# Substitutions in a nanobody interface against a DUF6455 domain-containing protein

## Target surface and starting design

The binder, a nanobody of 118 residues, covered a largely greasy surface on the DUF6455 domain-containing protein from Pseudorhodobacter. Two helical stretches and the loops beside them formed this surface, with aliphatic side chains and one prominent phenylalanine at its centre and basic and amide side chains around them. Structures and outcomes alike are modelled: every gain, loss or neutral effect reported below is a computational estimate, not a measurement.

Target sequence: MTNTAPCPTTTKLLSELTEKLGLPLPEMVGRGLIPAKVAAQMEQNCSACPNPAKCQSYLAAQSGKLDAPPHFCVNTRLLTFLSKTLPKAP

Starting nanobody sequence: EVQLQESGGGLVQAGGSLRLSCAASGSISSNDLLGWYRQAPGKQREVVAVIFFGDFTLYVDSVKGRFTISRDNAKNTVYLQMNSLKPEDTAVYYCNVGSTTNPGEEEWGKGTLVTVSS

In silico complex, binder last:
């Protein structure tokens, strides 16, 4: 899918969410902080998400960083744990 | 439906060790998020340690280097080895098994009390 608002790619939504949480997944995988399969599972979870438009609207309303993932996110348990155990990017 | 039962809690002196066990009534080999959580009096339940996807482990900073989570799929059991215990580790410890793909698919144990005396 292209970058149109009605059908944004779930990879872009996950990237924006994790950047706002201070958990840039590609950098963390590249530095060995998390296994690549953990990042891949999050991408797969997002691709099967029943409501990516809700995520898009949520992120558009956020100004700056997040201290926690939204409770409706399919990755909420994974992201919550990572945000509490791994160093966050400035 | 899997049922979880923790054991191994009790009263221990600061600096001591305990090993918690979480026995499952059925197979947990399909659960890709296994963890130990704790709740101290008057506080919210917090994550202590998890195993992702079988072998990847993460720990909250306050227990790193002192606690070790492990699993034995043949025994359907999750363990938490707790060394160098401190009074601030006093809490009810809960086992949790769950899924990274379906956040509502989880089971909690009943909890086991760990008391660390100074």
């Amino acid at each position: 899918m292209t970058n149109t608002a009605p059908c944004p790619t779930t990879t872009k939504l996950l990237s924006e969410l994790t950047e706002k949480l201070g958990l840039p997944l590609p950098e963390m995988v590249g530095r060995g902080l998390i296994p690549a399969k953990v990042a891949a599972q999050m991408e797969q979870n997002c691709s099967a998400c029943p409501n990516p438009a809700k995520c898009q609207s949520y992120l558009a309303a956020q100004s700056g960083k997040l201290d926690a993932p939204p409770h409706f996110c399919v990755n909420t348990r994974l992201l919550t744990f990572l945000s509490k155990t791994l160093p966050k990017a400035p | 439906e899997v049922q979880l039962q923790e054991s191994g809690g009790g009263l221990v002196q600061a600096g001591g060790s305990l090993r918690l066990s979480c026995a499952a009534s059925g197979s947990i080999s399909s659960n890709d998020l296994l963890g130990w959580y704790r709740q101290a009096p008057g506080k919210q339940r917090e994550v202590v340690a998890v195993i992702f996807f079988g072998d990847f482990t993460l720990y909250v900073d306050s227990v790193k280097g002192r606690f070790t989570i492990s699993r034995d799929n043949a025994k359907n059991t999750v363990y938490l080895q707790m060394n160098s215990l401190k009074p601030e580790d006093t809490a009810v410890y809960y086992c949790n098994v769950g899924s990274t793909t379906n956040p509502g698919e989880e089971e909690w144990g009943k909890g086991t009390l760990v008391t660390v005396s100074s």

Residues are numbered sequentially along each chain shown, so nanobody numbers may differ from those of standard antibody schemes.

In the starting model, CDR2 supplied most of the nonpolar contact. Binder Phe52 lay against target Val38, Leu78, Phe81 and Leu82; binder Phe53 covered target Lys37, Val38 and Gln41; and binder Phe56 met target Ile34 and Pro35. Binder Val50 and Leu58, with framework Val47, surrounded target Phe81, and Leu58 also reached target Leu86. CDR1 contributed Leu33, against target Arg77. In CDR3, binder Glu106 formed a salt bridge with target Arg77, Asn96 hydrogen-bonded to the same arginine, the backbone of Thr100 hydrogen-bonded to target Asn45, and Pro103 rested on target Val74.

## Design 1: L58W

L58W, in CDR2, was predicted to be damaging, and the starting design remained the template. Leu58 had filled space beside target Phe81 and Leu86, whereas the modelled position of Trp58 was too uncertain to assign contacts. The much larger indole may have been difficult to fit in a space that leucine already filled.

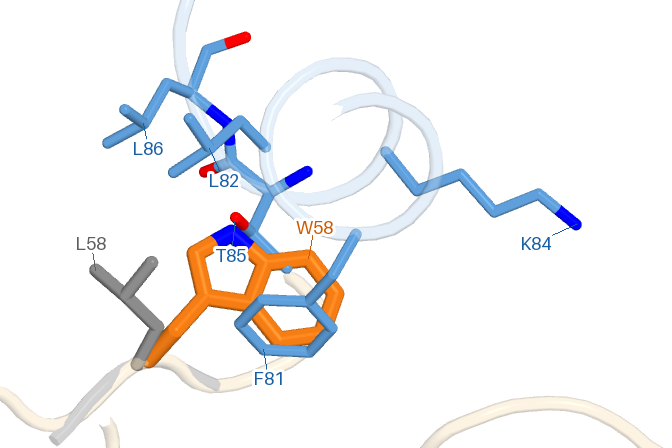
Close-up of L58W laid onto the earlier design's pose, with the old side chain gray, the new one orange, and target Phe81, Leu82, Lys84, Thr85 and Leu86 blue. Dashes in these pictures mark polar contacts in a single prediction; the description keeps to bonds found in a majority of the models.

## Design 2: L33V + V50T + F53L

The triple substitution L33V + V50T + F53L was predicted to be tolerated, with computed binding about level with the template, which was retained. In CDR1, Val33 touched target Phe81 instead of Arg77. In CDR2, Thr50 kept the contact of Val50 with target Phe81, and Leu53 kept those of Phe53 with target Lys37, Val38 and Gln41. The largely preserved contacts fit a neutral result, although opposing effects among the three could also have cancelled.

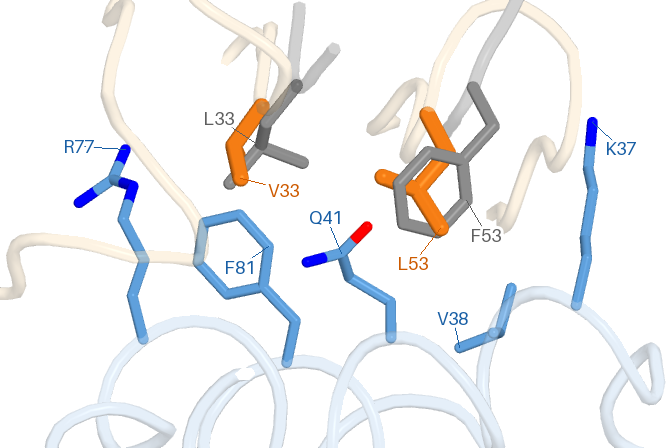
Close-up of F53L and L33V, with target Lys37, Val38, Gln41, Arg77 and Phe81.

## Design 3: F53M

Computed binding went up with F53M in CDR2, and this design became the new template. Met53 still lay against target Lys37 and Val38 but gave up the contact with Gln41, while its backbone gained a hydrogen bond to Lys37. Elsewhere, binder Phe56 reached target Leu82, the backbone of Pro103 hydrogen-bonded to Arg77, and Phe52 lost its contact with Phe81. A flexible, unbranched methionine may have settled against this surface more easily than a rigid aromatic ring.

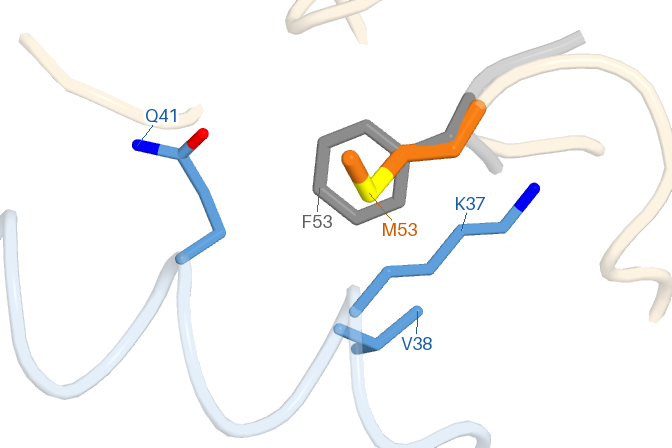
Close-up of F53M, with target Lys37, Val38 and Gln41.

## Design 4: M53F + L58A + E105D

M53F + L58A + E105D strongly underperformed the template in silico and was not carried forward. Before the change, Met53 had contacted target Lys37 and Val38, Leu58 had covered target Phe81, Thr85 and Leu86, and Glu105, in CDR3, had only grazed target Arg77. None of the three replacements was placed with confidence. Alanine offers far less nonpolar surface than leucine, which may have contributed, but the combination does not show which substitution was responsible.

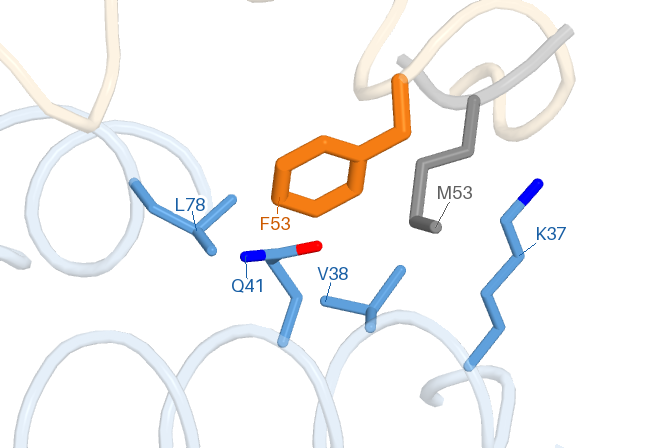
Close-up of M53F, with target Lys37, Val38, Gln41 and Leu78.

## Design 5: N102A

N102A, in CDR3, was predicted to be tolerated, with no meaningful change in computed binding; the template stayed as it was. Neither Asn102 nor Ala102 held a lasting contact with the target, which fits the neutral result. The neighbouring Pro103 did lose its backbone hydrogen bond to target Arg77, evidently without a net predicted cost.

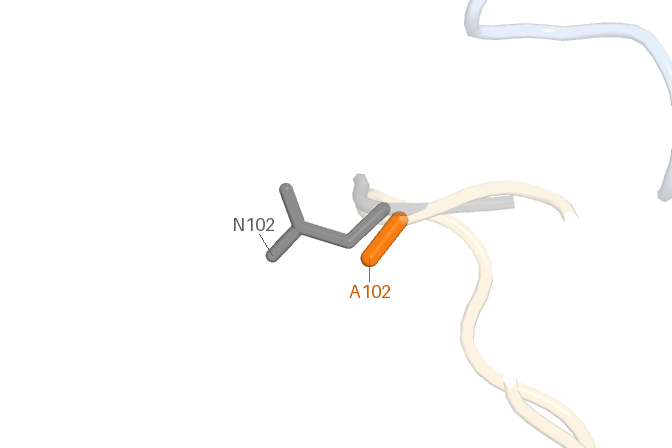
Close-up of N102A, where no target residue is close enough to be drawn.

## Design 6: F52L + M53F + S99F

Predicted binding was weaker for F52L + M53F + S99F, and the template was kept. In CDR2, Leu52 held on to target Val38 but lost Leu78, while Phe53 gained Gln41 and lost the backbone hydrogen bond to Lys37. In CDR3, Phe99 only brushed target Arg77, where the backbone of Ser99 had hydrogen-bonded. Leu33 gained contact with target Leu78 and Asn96 a hydrogen bond to Arg77, but Phe56 lost Leu82, Leu58 lost Thr85, and the backbone of Thr100 lost its hydrogen bond to Asn45. The smaller leucine may have covered less of the surface than Phe52, though the separate contributions cannot be resolved.

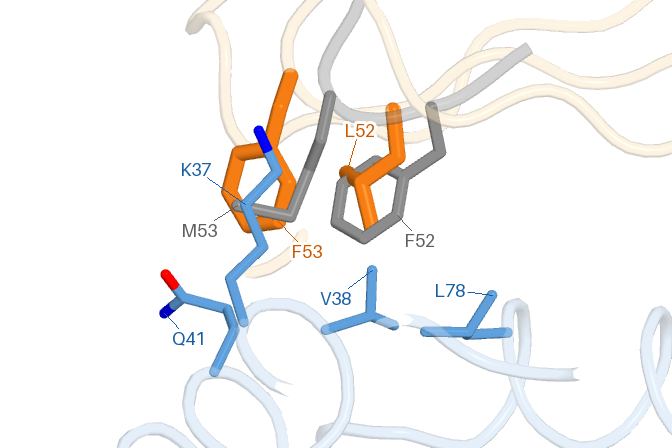
Close-up of M53F and F52L, with target Lys37, Val38, Gln41 and Leu78.

## Design 7: V50A

V50A, in CDR2, was predicted to be advantageous and was carried forward as the template. Ala50 kept the contact with target Phe81 through a smaller side chain, which may have eased crowding there. Bonding around target Arg77 was also rearranged: the backbones of Leu33 and Gly98 and the side chain of Asn96 gained hydrogen bonds to it, while the backbones of Ser99 and Pro103 lost theirs and Glu106 lost its packing contact.

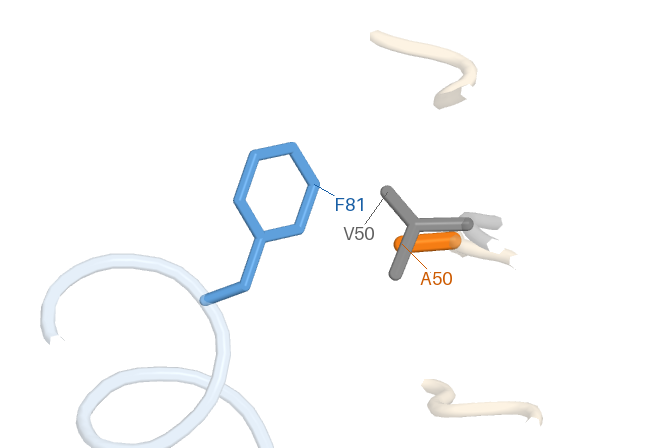
Close-up of V50A, with target Phe81.

## Design 8: D55E + L58I + S99R

D55E + L58I + S99R was computed to be strongly unfavorable, leaving the template unchanged. In CDR2, Asp55 had formed a salt bridge with target Lys37, which Glu55 merely grazed; Ile58 kept target Phe81 and Thr85 but lost Leu82 and Leu86. In CDR3, residue 99 remained marginal to target Arg77 as either serine or arginine. Leu33 and Asn96 also lost their hydrogen bonds to Arg77, and Tyr37 its contact with Phe81, against small gains by Asn31 at Gln41 and Glu106 at Arg77. The lost charge pairing is a plausible contributor, but it was not isolated.

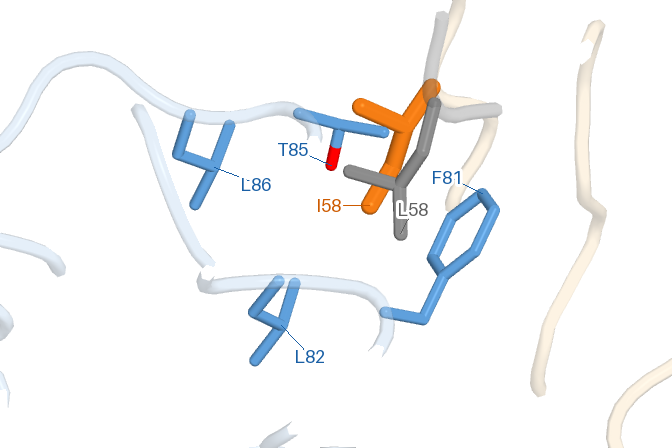
Close-up of L58I, with target Phe81, Leu82, Thr85 and Leu86.

## Design 9: P103Y

P103Y, in CDR3, underperformed the template in silico and was set aside. Tyr103 still rested on target Val74, as Pro103 had. Thr100 exchanged its backbone hydrogen bond to target Asn45 for one from its side chain, Thr101 came to lie against Asn45, and the side chain of Asn102 hydrogen-bonded to the backbone of His71. These contacts do not explain the predicted loss.

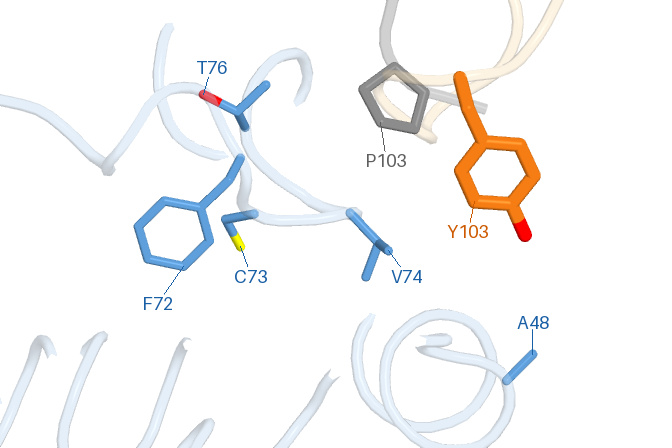
Close-up of P103Y, with target Ala48, Phe72, Cys73, Val74 and Thr76.

## Design 10: M53F

Tested alone, M53F in CDR2 was predicted to be severely damaging, so Met53 stayed in the template. Phe53 still covered target Lys37 and Val38, but contact with Gln41 and the backbone hydrogen bond to Lys37 disappeared, as did the backbone hydrogen bond from Gly98 to Arg77. The rigid ring may have adapted less well than methionine's flexible chain.

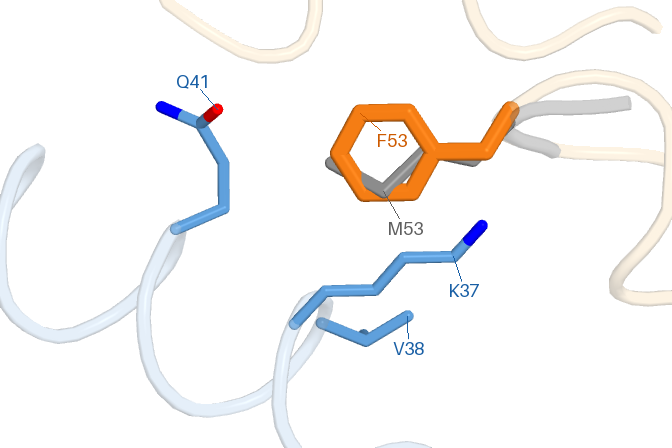
Close-up of M53F, with target Lys37, Val38 and Gln41.

## Design 11: G35S + F52Y + Y59M

Predicted binding was stronger with G35S + F52Y + Y59M, and all three substitutions entered the template. In CDR1, Ser35 gained a contact with target Phe81 that Gly35 had only approached. In CDR2, Tyr52 preserved the contacts of Phe52 with target Val38 and Leu78, and residue 59 remained marginal to Thr85. Backbone hydrogen bonds to Arg77 moved from Leu33 and Gly98 to Ser99 and Pro103, and Asn96 lost its own. Tyrosine keeps the aromatic ring while adding a polar hydroxyl, which may suit this mixed surface, but the gain belongs to the set.

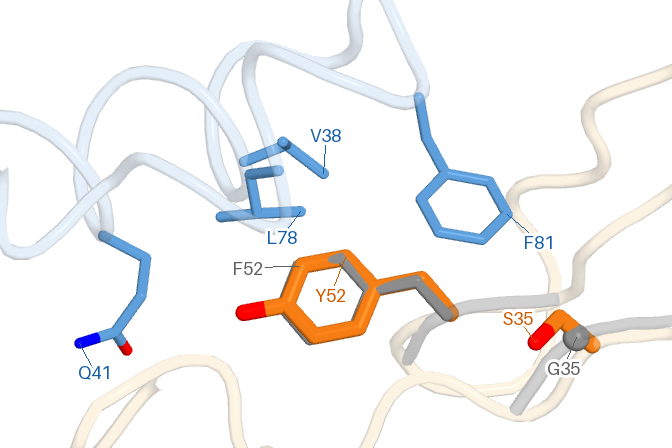
Close-up of F52Y and G35S, with target Val38, Gln41, Leu78 and Phe81.

## Design 12: F56L

F56L, in CDR2, was predicted to be severely damaging, and Phe56 was retained. Phe56 had lain across target Pro35, Val38 and Leu82; Leu56 kept the first two but lost Leu82. Met53 also lost Gln41. The smaller, nonaromatic side chain probably covered less of this greasy patch.

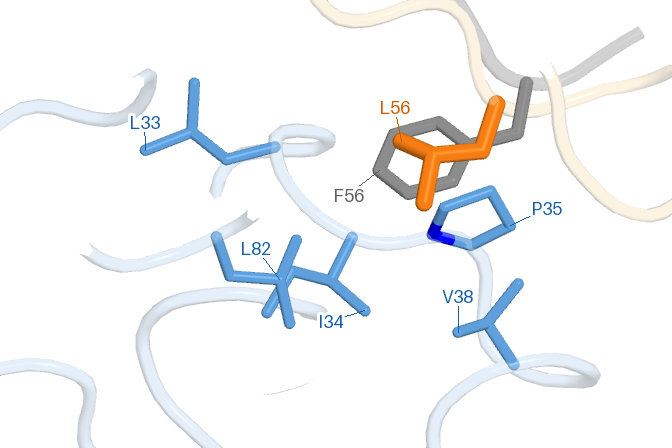
Close-up of F56L, with target Leu33, Ile34, Pro35, Val38 and Leu82.

## Design 13: F56I

Computed binding went down with F56I, and the template again stood. Ile56 met target Pro35 and Lys37, losing the contacts of Phe56 with Val38 and Leu82. Met53 lost Val38, and Leu58 lost both Leu82 and Leu86. As with leucine, isoleucine lacks the broad aromatic face that phenylalanine offered.

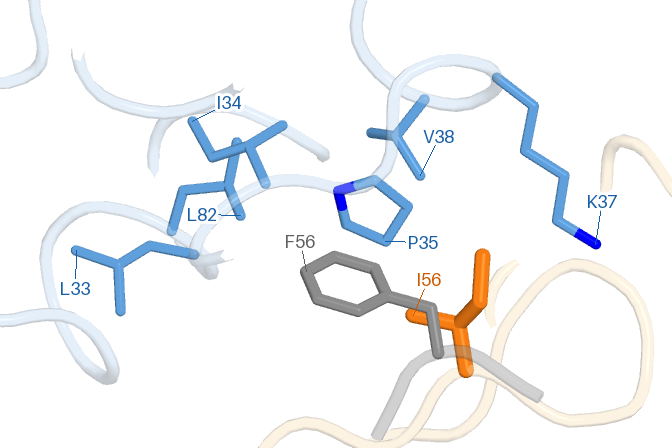
Close-up of F56I, with target Leu33, Ile34, Pro35, Lys37, Val38 and Leu82.

## Design 14: A50M

A50M, in CDR2, was computed to be unfavorable and was not adopted. Met50 still touched target Phe81, and Asn31 gained contact with Gln41 and a hydrogen bond to Asn45, while framework Val47 lost Lys84. The longer side chain may have crowded a position where alanine was enough.

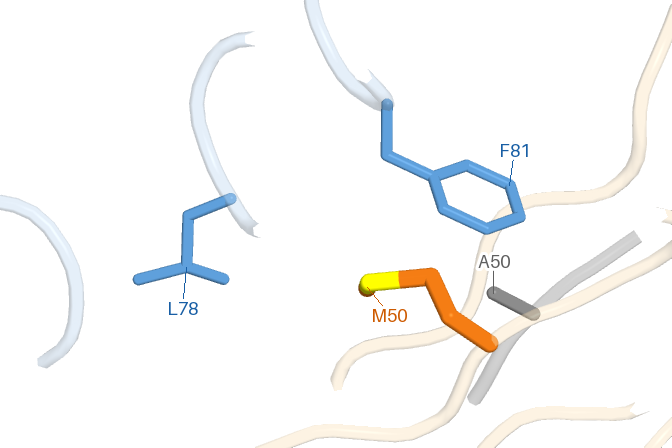
Close-up of A50M, with target Leu78 and Phe81.

## Design 15: T100R

T100R, in CDR3, gave weaker predicted binding, and Thr100 was kept. Thr100 had lain against target Leu78 and hydrogen-bonded to Asn45 through its backbone; Arg100 only skimmed Asn45 and Val74. Asn31 and Leu33 made new contacts, but Ser99 and Pro103 lost their backbone hydrogen bonds to Arg77. A long, charged side chain was probably a poor substitute beside nonpolar Leu78.

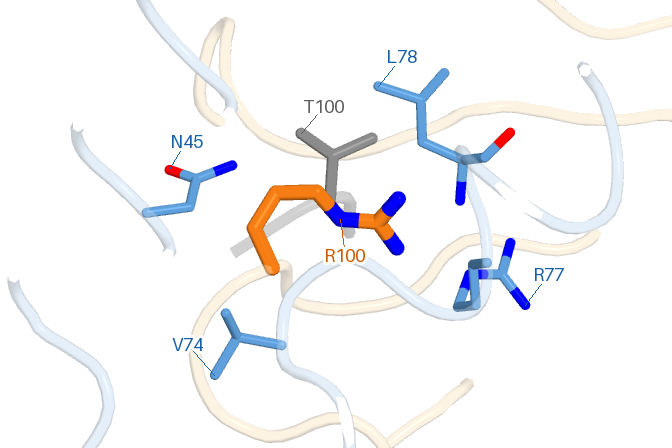
Close-up of T100R, with target Asn45, Val74, Arg77 and Leu78.

## Design 16: T100I

T100I was predicted to be strongly damaging, and the template was unchanged. Ile100 kept the contact with target Leu78 but lost the backbone hydrogen bond to Asn45, while Phe56 gained Ile34. Isoleucine is bulkier than threonine and lacks its hydroxyl, which may have suited it poorly to a site bordered by a polar asparagine.

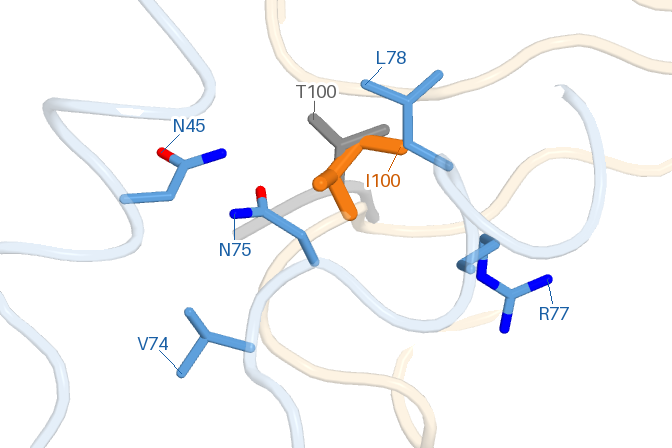
Close-up of T100I, with target Asn45, Val74, Asn75, Arg77 and Leu78.

## Design 17: S35G + A50V + M59Y

S35G + A50V + M59Y, which restored three starting residues, fell far below the template in silico and was rejected. Gly35 lost the contact of Ser35 with target Phe81, Val50 retained that of Ala50, and Tyr59 only grazed Phe81 and Thr85. Asn31 gained Gln41, but Val47 lost Lys84, Leu58 lost Leu86, and the side chain of Lys64 lost its hydrogen bond to the backbone of Thr85. The extra bulk of valine may have contributed, but the effects were not separated.

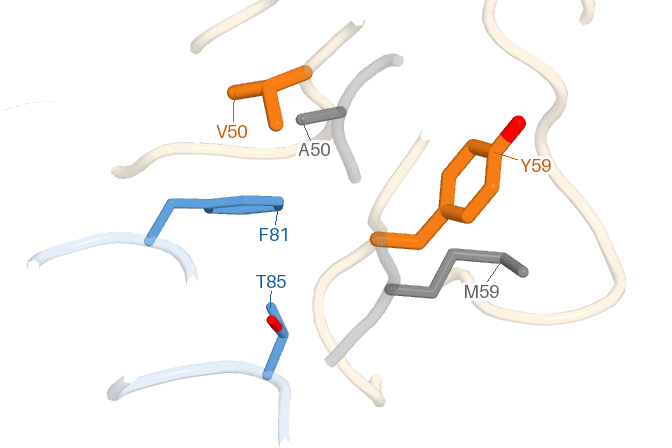
Close-up of A50V and M59Y, with target Phe81 and Thr85.

## Best design

The best design overall was the G35S + F52Y + Y59M design, which also carried F53M and V50A. Its computed binding was far stronger than that of the starting nanobody, and its interface was modelled with confidence.

Best nanobody sequence: EVQLQESGGGLVQAGGSLRLSCAASGSISSNDLLSWYRQAPGKQREVVAAIYMGDFTLMVDSVKGRFTISRDNAKNTVYLQMNSLKPEDTAVYYCNVGSTTNPGEEEWGKGTLVTVSS

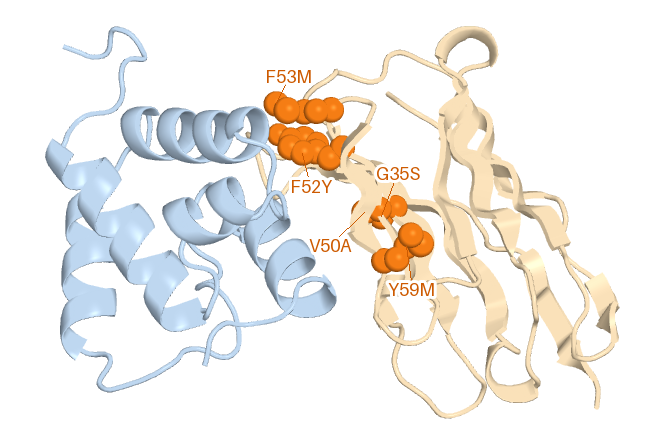
The whole final complex, with the target pale blue, the binder pale orange, and side chains that differ from the start shown as orange spheres.

## What this target wants from a binder

The predictions favor a closely fitted nonpolar CDR2 framed by polar and charged contacts. Around target Phe81, binder position 50 should be small: alanine improved on valine, and methionine was worse. At position 53, flexible methionine was preferred over phenylalanine in both directions tested; leucine was neutral only within a combination. Position 56 calls for phenylalanine across target Pro35, Val38 and Leu82, since leucine and isoleucine both fell short. Leucine is the safest choice at position 58, where tryptophan was damaging alone and alanine and isoleucine appeared only in damaging combinations.

An aromatic residue at position 52 suits target Val38 and Leu78. Tyrosine there, serine at 35 and methionine at 59 have joint support, not individual proof. In CDR3, threonine at 100 and proline at 103 should be kept, while position 102 tolerated alanine. Acidic residues at 55 and 106 can pair with target Lys37 and Arg77, respectively; glutamate at 55 came with a large predicted loss, but alongside other changes, and position 106 was never varied. The main things to avoid are extra bulk at 50 or 58, a smaller aliphatic side chain at 56, and arginine or isoleucine at 100.